The target is a PIN domain-containing protein: MAAYTTDAVSLLVYLVDALPQEADQVFAEAEAGETVIKTPSTAIAEVLYSVSRDKDIRGISLTGTPEDARQALVGNGPISVAPVGNAELAEYAQLLDEFSIHDGLIVASHRAQETDAILTTDGVISNAGYKTIWE

The starting binder is a helical minibinder of 77 residues: NKEEEEEKKLKEGKEKLKELEEIAEEYEKSKDRQEKVELVKEYFATELELHNIMFEVEDEEIKDELAEGFDEIVREN

The predicted pose of the binder on its target:
């Protein structure tokens, strides 16, 4: 079963139903239980806060409560929350100074969770040689 | 007193923003791998504490002030 790591931006775009075709297919497969999408707990917290502020994503307003978003993503949705624990910190130690603190967490989670690719729009991650999916 | 509670949350949130900034600075200056790993652990724990404070705040102006402070830290780090 394929597994993916996603970041907060990708989750926000998913919530407003604006994912590009390739990313949309991965999320659809996860909704069907055919793949696993993982994200660090801090990324979920960032998404829930953005929802609480009714932030606009791609010109579309995030509506609903943070609990609605939690249910849509994790409770009844396609996202598994990955820990920020010893395994992730060990991978982070190998990545020191290669990425910003926040990008480094996503890559560390990807490596520790042994996911197949990263759902992200971030060119820095793809330019570093990691497999990314967005289109 | 609700107003007093909200002002305390603003103060607590600003303290967390300062902590994030200081941890990020220590991270960038450190040359010790073990120290950098501990700083990252502290950074993300502090970030979650900040988000918890931001969820508890009801005053929209206070929410916006803390959010802008956090957005700036993310842009820098």
């Amino acid at each position: 079963m394929a597994a993916y790591t996603t970041d907060a931006v990708s989750l926000l775009v998913y919530l407003v139903d604006a994912l590009p075709q390739e990313a949309d297919q991965v999320f659809a497969e996860a909704e069907a239980g055919e793949t696993v999408i993982k994200t660090p707990s801090t990324a979920i917290a960032e998404v829930l806060y953005s929802v609480s502020r009714d932030k606009d994503i791609r010109g579309i307003s995030l509506t609903g409560t943070p609990e609605d978003a939690r249910q849509a993503l994790v409770g009844n949705g396609p996202i598994s929350v990955a820990p920020v624990g010893n395994a992730e910190l060990a991978e982070y130690a190998q990545l020191l100074d290669e990425f910003s603190i926040h990008d480094g967490l996503i890559v560390a989670s990807h490596r520790a969770q042994e996911t197949d690719a990263i759902l992200t729009t971030d060119g820095v991650i793809s330019n570093a040689g990691y497999k990314t999916i967005w289109e | 007193n609700k107003e007093e509670e909200e002002e305390k949350k603003l103060k607590e949130g600003k303290e967390k923003l300062k902590e994030l900034e200081e941890i990020a600075e220590e991270y960038e200056k450190s040359k010790d791998r073990q120290e950098k790993v501990e700083l990252v652990k502290e950074y993300f724990a502090t970030e979650l504490e900040l988000h918890n404070i931001m969820f508890e705040v009801e005053d929209e102006e206070i929410k916006d002030e803390l959010a802008e402070g956090f957005d700036e830290i993310v842009r820098e780090n």

The site is mostly helical. On one side the target presents Thr42, Ala45, Glu46, Leu48, Tyr49 and Arg53, with Pro66 nearby. On the other it presents Leu89, Tyr92, Ala93, Ile101, His102 and Leu105, along with loop residues Leu96 and Asp97. The binder lays its second helix across both sides, with further contacts from its first and third helices and its C-terminal residue. All structures and binding changes here are a computational model's predictions, not experimental observations. Each mutant is compared with the baseline, the best design so far.

What happens with serine in place of the binder's Arg33 and alanine in place of its Phe44, both in the second helix?

Prediction: The mutant ranks worse and is set aside. In the baseline, Arg33 hydrogen-bonds to the backbone of target Ala93 and touches Leu96, while Phe44 sits against the target's Thr42, Ile101 and Leu105. Shorter side chains plausibly give up this packing, but the mutant cannot be placed reliably on the target, and neither substitution can be singled out.

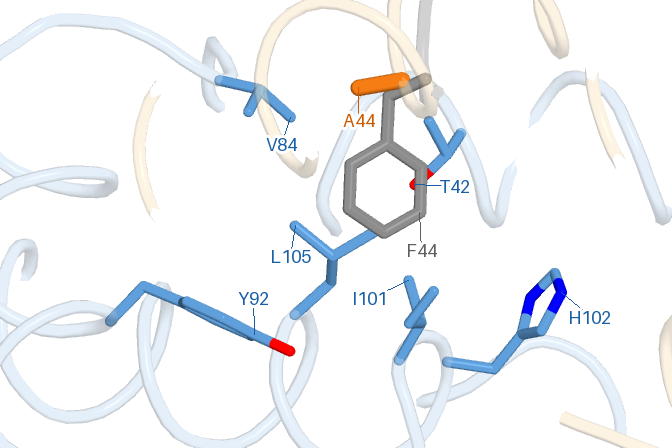
Alanine (orange) in place of binder Phe44 (gray), with target residues in blue, including Thr42, Ile101 and Leu105. These views use one predicted model apiece and draw its polar contacts as dashes; the discussion ignores those that don't recur across predictions.

How does the binder fare with arginine in place of Glu35 in the second helix and leucine in place of Lys63 in the third?

Prediction: The pair is expected to enhance affinity and enters the baseline. Lys63 makes a backbone hydrogen bond with target Tyr49, whereas leucine lies against target Ser52 and Arg53. Binder His51 also gains contact with Tyr49. Position 35 has no lasting contact in either form, though its charge reversal could still contribute.

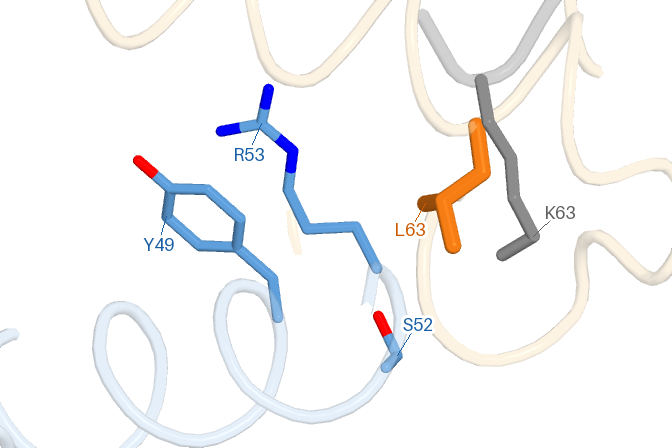
Leucine in place of binder Lys63, with target Tyr49, Ser52 and Arg53.

What does an added hydroxyl do, with tyrosine in place of Phe70 in the binder's third helix?

Prediction: It is predicted to strengthen binding, and Tyr70 is kept. The ring stays on target Tyr49 but leaves Glu46. Binder Asp71 now meets Tyr49 too, while binder His51 and Val74 lose touch with target Glu46 and His102, respectively. These mixed changes offer no clear explanation.

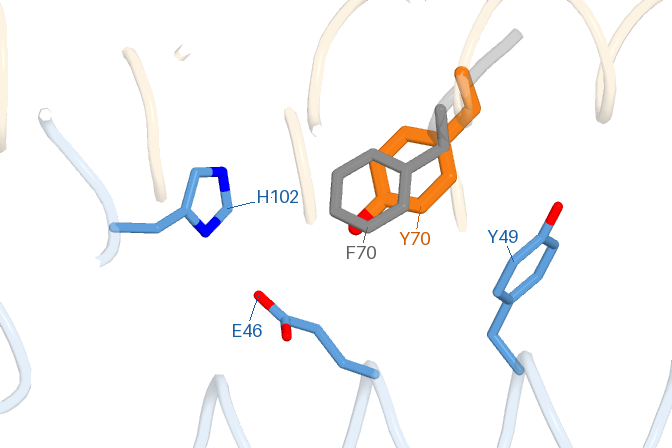
Tyrosine in place of binder Phe70, with target Glu46, Tyr49 and His102.

What about valine in place of His51, in the binder's second helix?

Prediction: This mutant outperforms the baseline in silico and replaces it. Histidine touches target Ala45 and Tyr49, but valine touches only Ala45, whose methyl group may suit a compact, nonpolar neighbor. Elsewhere, binder Phe44 reaches target Tyr92, and target His102 trades its hydrogen bond with binder Tyr43 for bonds with Glu47 and Asn77.

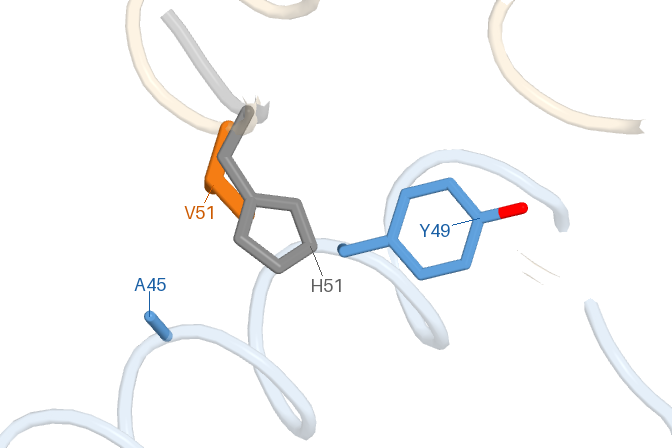
Valine in place of binder His51, with target Ala45 and Tyr49.

Does threonine in place of Val37, in the same helix, make a difference?

Prediction: It is expected to reduce affinity sharply, so valine stays. Valine rests on target Ala93 and Leu96, whereas threonine only grazes these and Leu89. The two side chains have similar shapes, which suggests that trading a methyl for a hydroxyl is costly on this nonpolar patch.

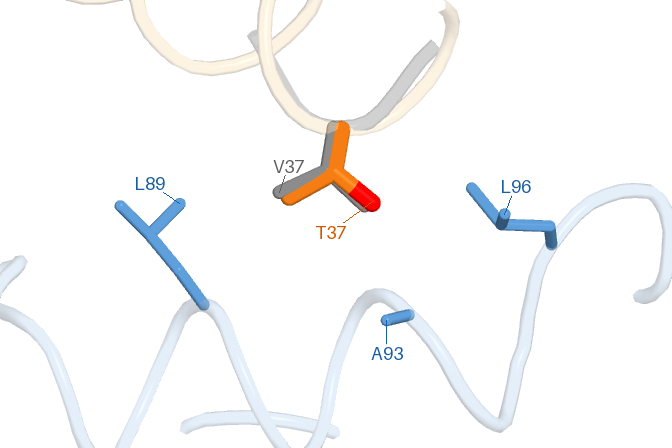
Threonine in place of binder Val37, with target Leu89, Ala93 and Leu96.

What follows from phenylalanine in place of the binder's Arg33, together with glutamine in place of its Leu63?

Prediction: The mutant ranks far worse, and neither substitution is kept. Phenylalanine retains contact with target Leu96 but cannot make arginine's hydrogen bond to the Ala93 backbone. Glutamine, like leucine in this baseline, only brushes target Arg53, and binder Ala67 loses its backbone hydrogen bond to target Tyr49. Either lost bond could matter.

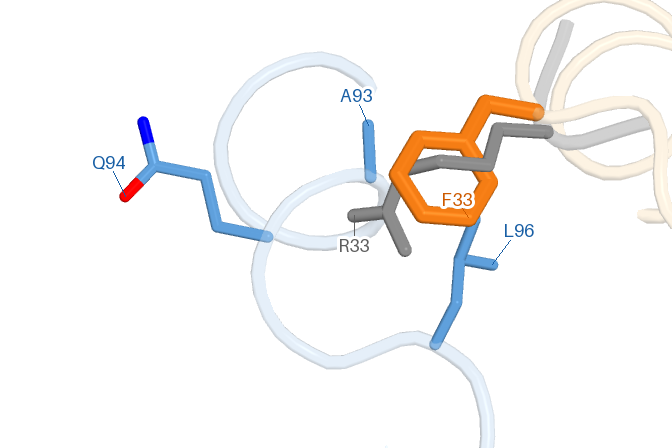
Phenylalanine in place of binder Arg33, with target Ala93, Gln94 and Leu96.

And phenylalanine in place of the binder's Leu63, on its own?

Prediction: This is predicted to weaken binding, so leucine remains. The ring makes fuller contact with target Arg53 than leucine does, so the contacts do not account for the result. Touching more of the target need not improve a design.

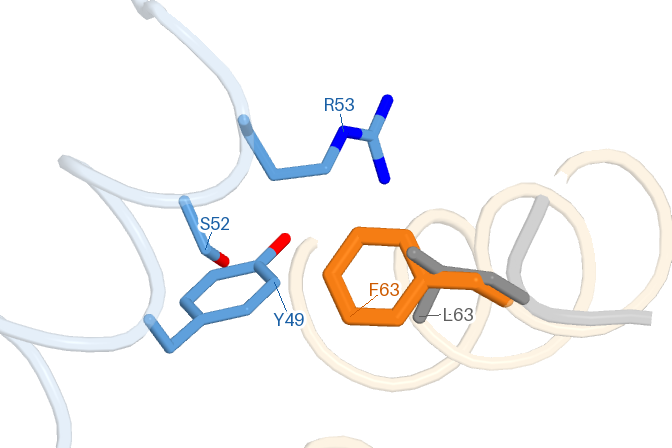
Phenylalanine in place of binder Leu63, with target Tyr49, Ser52 and Arg53.

How does leucine in place of Phe55 fare, in the binder's second helix?

Prediction: It ranks better and becomes part of the baseline. Phenylalanine contacts the target's Leu48, Tyr49 and Pro66, while leucine keeps Leu48 and Pro66 alone. A smaller hydrophobic side chain may fit that pair more comfortably.

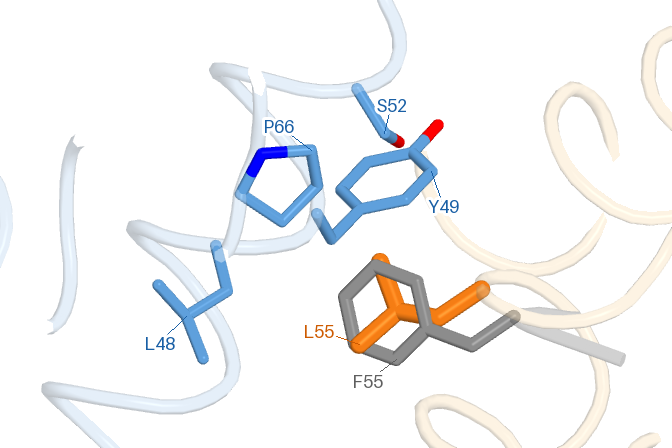
Leucine in place of binder Phe55, with target Leu48, Tyr49 and Pro66.

What if the binder has asparagine in place of Val37 and alanine in place of Leu55?

Prediction: The mutant underperforms by a wide margin in silico and is dropped. Valine here touches target Leu89 and Ala93, but asparagine keeps only Leu89. Alanine loses the target's Leu48 and Pro66, and binder Phe44 parts from target Tyr92. Thinner hydrophobic packing is a likely cause, though each substitution's share is unknown.

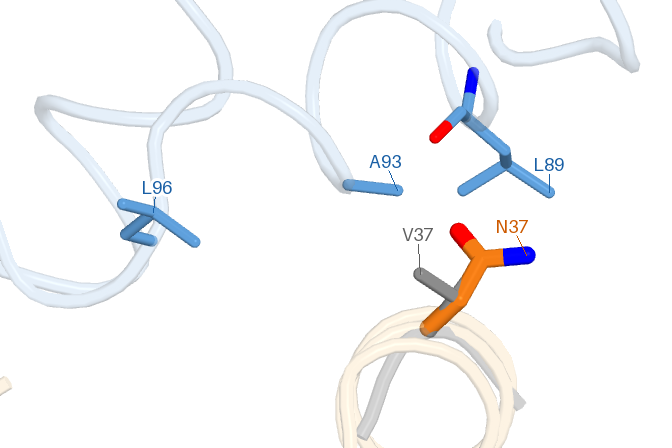
Asparagine in place of binder Val37, with target Leu89, Ala93 and Leu96.

What comes of tyrosine in place of Glu28, in the binder's first helix?

Prediction: Binding is expected to stay about the same, and the baseline stands. Glutamate has no stable partner on the target. Tyrosine reaches target Ile101, but binder Val74 loses its contact with target His102, which has reappeared in this baseline. The gain and loss may offset each other.

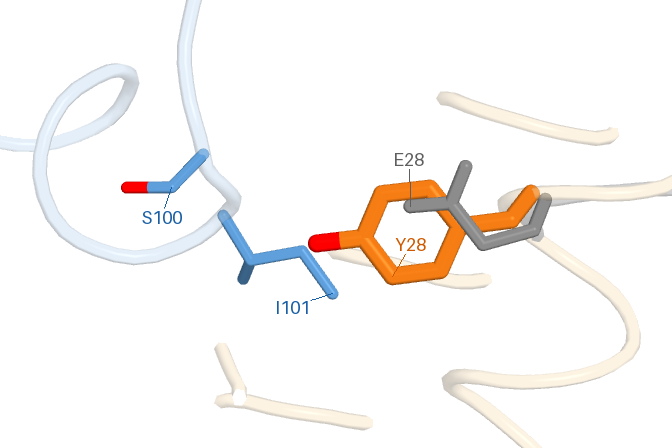
Tyrosine in place of binder Glu28, with target Ser100 and Ile101.

What about methionine in place of Asn77, at the binder's C-terminus?

Prediction: It is predicted to impair binding greatly, so asparagine is retained. Asn77 lies against target Ile101 and forms backbone hydrogen bonds with both Ile101 and His102. Methionine preserves only the Ile101 interactions. Farther off, binder Tyr27 and Phe44 lose target Tyr92, and binder Val37 loses target Leu89, suggesting that this terminal residue helps seat the whole binder.

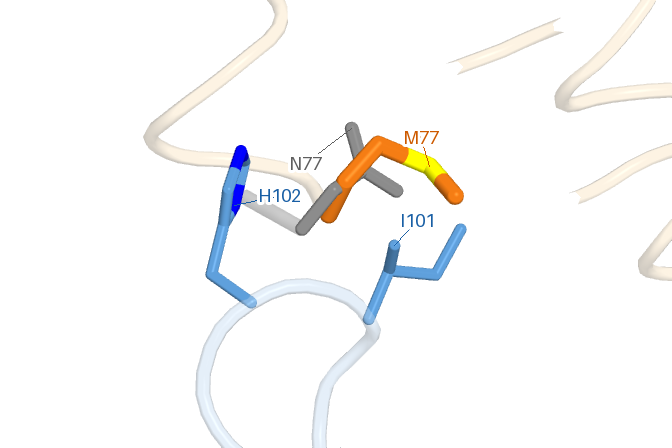
Methionine in place of binder Asn77, with target Ile101 and His102.

What happens with alanine in place of Val40 in the binder's second helix and glycine in place of Ala67 in its third?

Prediction: Together they are predicted to improve binding, and both are carried forward. Position 40 still touches target Tyr92. Glycine keeps the backbone hydrogen bond to target Tyr49 but gives up alanine's packing against Tyr49 and Arg53. Meanwhile, binder Tyr27 gains a hydrogen bond to target Tyr92, binder Glu47 meets target Thr42, and binder Asp71 forms a salt bridge with Arg53. Smaller residues may let their neighbors settle closer, although neither substitution is tested alone.

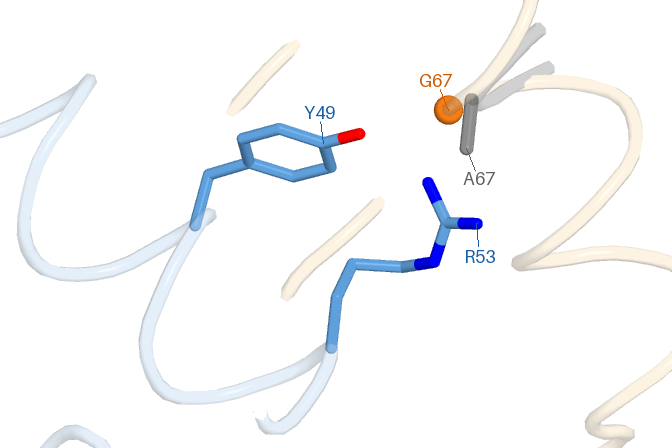
Glycine in place of binder Ala67, with target Tyr49 and Arg53.

How does the binder respond to methionine in place of Tyr27, in its first helix?

Prediction: The mutant ranks about level with the baseline, which keeps tyrosine. Methionine still lies against target Tyr92 and Ile101, but lacks the hydrogen bond to Tyr92 and the contact with Leu96. The shared hydrophobic packing may be all this position needs.

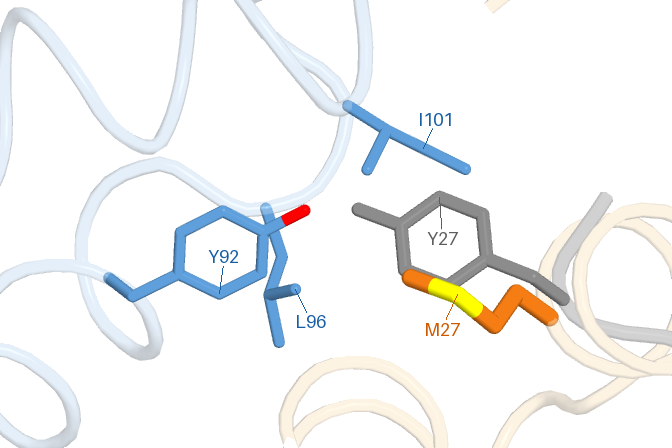
Methionine in place of binder Tyr27, with target Tyr92, Leu96 and Ile101.

What is the effect of tyrosine in place of Lys36, in the binder's second helix?

Prediction: A large drop in affinity is expected, and lysine stays. Lysine runs along target Leu96 and forms a salt bridge with Asp97. Tyrosine touches both but has no positive charge, which probably explains much of the loss. Binder Tyr27 and Glu47 also lose contact with target Leu96 and Thr42, respectively, although binder Arg33 gains packing against target Ala93.

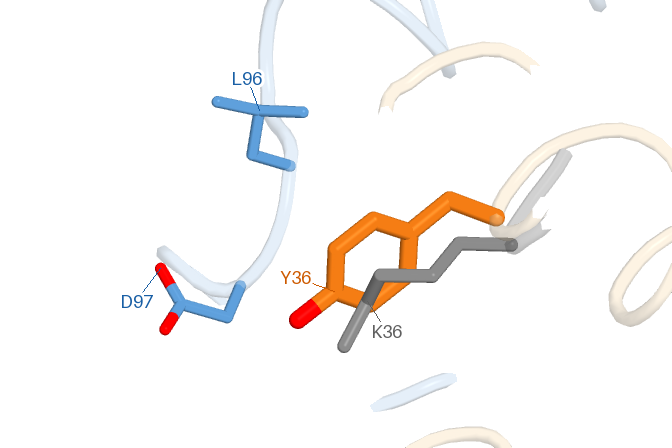
Tyrosine in place of binder Lys36, with target Leu96 and Asp97.

Does histidine in place of Val74, in the binder's third helix, change the ranking?

Prediction: The two designs perform about equally in silico, so the baseline holds. Histidine keeps valine's contact with target His102 and adds packing and a hydrogen bond with Glu46. Binder Glu47 shifts its contacts from target Thr42 and the like-charged Glu46 toward His102. The cost of taking polar groups out of water may cancel these apparent gains.

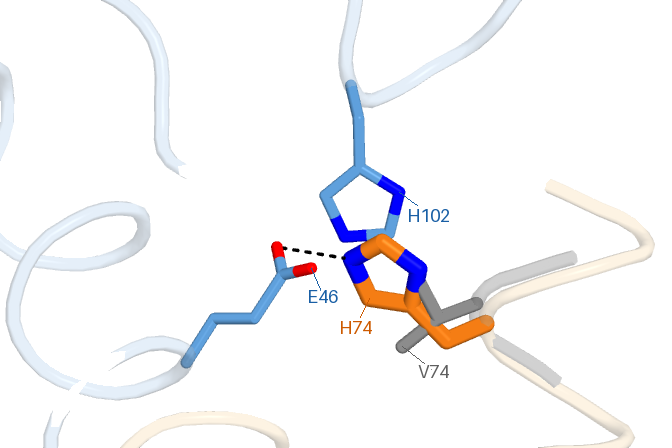
Histidine in place of binder Val74, with target Glu46 and His102.

What about phenylalanine in place of Asp64, in the same helix?

Prediction: Computed binding is essentially unchanged, and aspartate remains. Its salt bridge to target Arg53 gives way to a glancing contact from the ring. Binder Glu68 pairs with Arg53 instead, which may compensate.

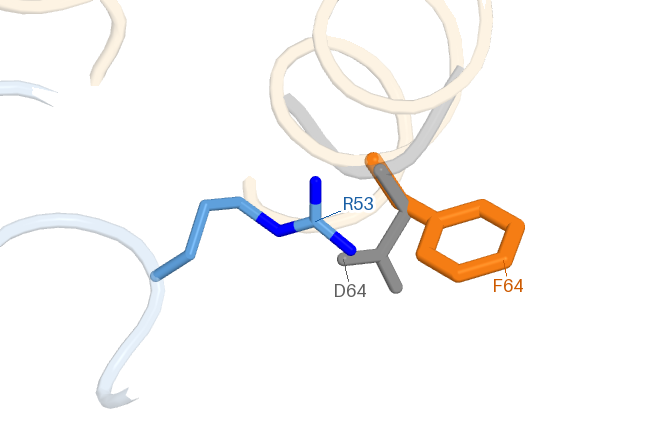
Phenylalanine in place of binder Asp64, with target Arg53.

The best design overall carries Arg35, Ala40, Val51, Leu55, Leu63, Gly67 and Tyr70. It ranks far better than the start, and its interface is predicted with confidence.

Its sequence is: NKEEEEEKKLKEGKEKLKELEEIAEEYEKSKDRQRKVELAKEYFATELELVNIMLEVEDEEILDELGEGYDEIVREN

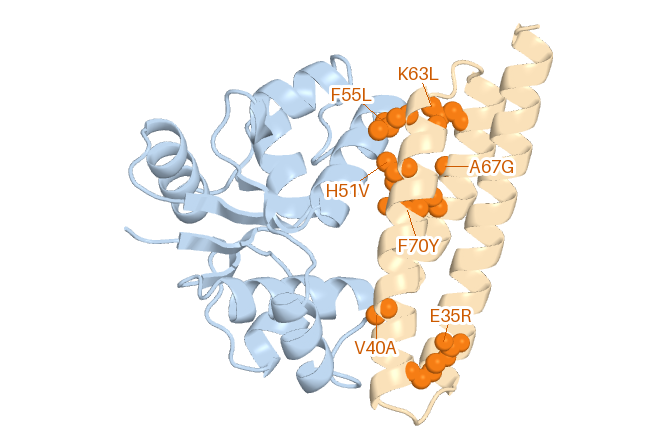
The final complex, with the target pale blue, the binder pale orange and side chains that differ from the start as orange spheres.

What, then, does this target want from a binder? The predictions favor a hydrophobic face on the second helix, with Val37 against target Leu89 and Ala93, and Phe44 among target Thr42, Tyr92, Ile101 and Leu105. Farther along, they prefer aliphatic side chains to rings: Val51 on target Ala45, and Leu55 on target Leu48 and Pro66. At the edges, they favor a positive Lys36 opposite target Asp97, and Asn77 bonded to the backbone of target Ile101 and His102.

Around target Tyr49 and Arg53, the favored binder offers Tyr70 and acidic partners for the arginine. Its Leu63 and Gly67, like Arg35 and Ala40, arrive only in paired substitutions, so their individual benefit is less certain. Binder positions 27, 28, 64 and 74 tolerate the alternatives tried. The predictions argue against a polar residue at 37, an aromatic ring at 36 or 63, and methionine at 77. On the weaker evidence of double mutants, they also discourage replacing Arg33 or trimming Phe44 or Leu55 to alanine.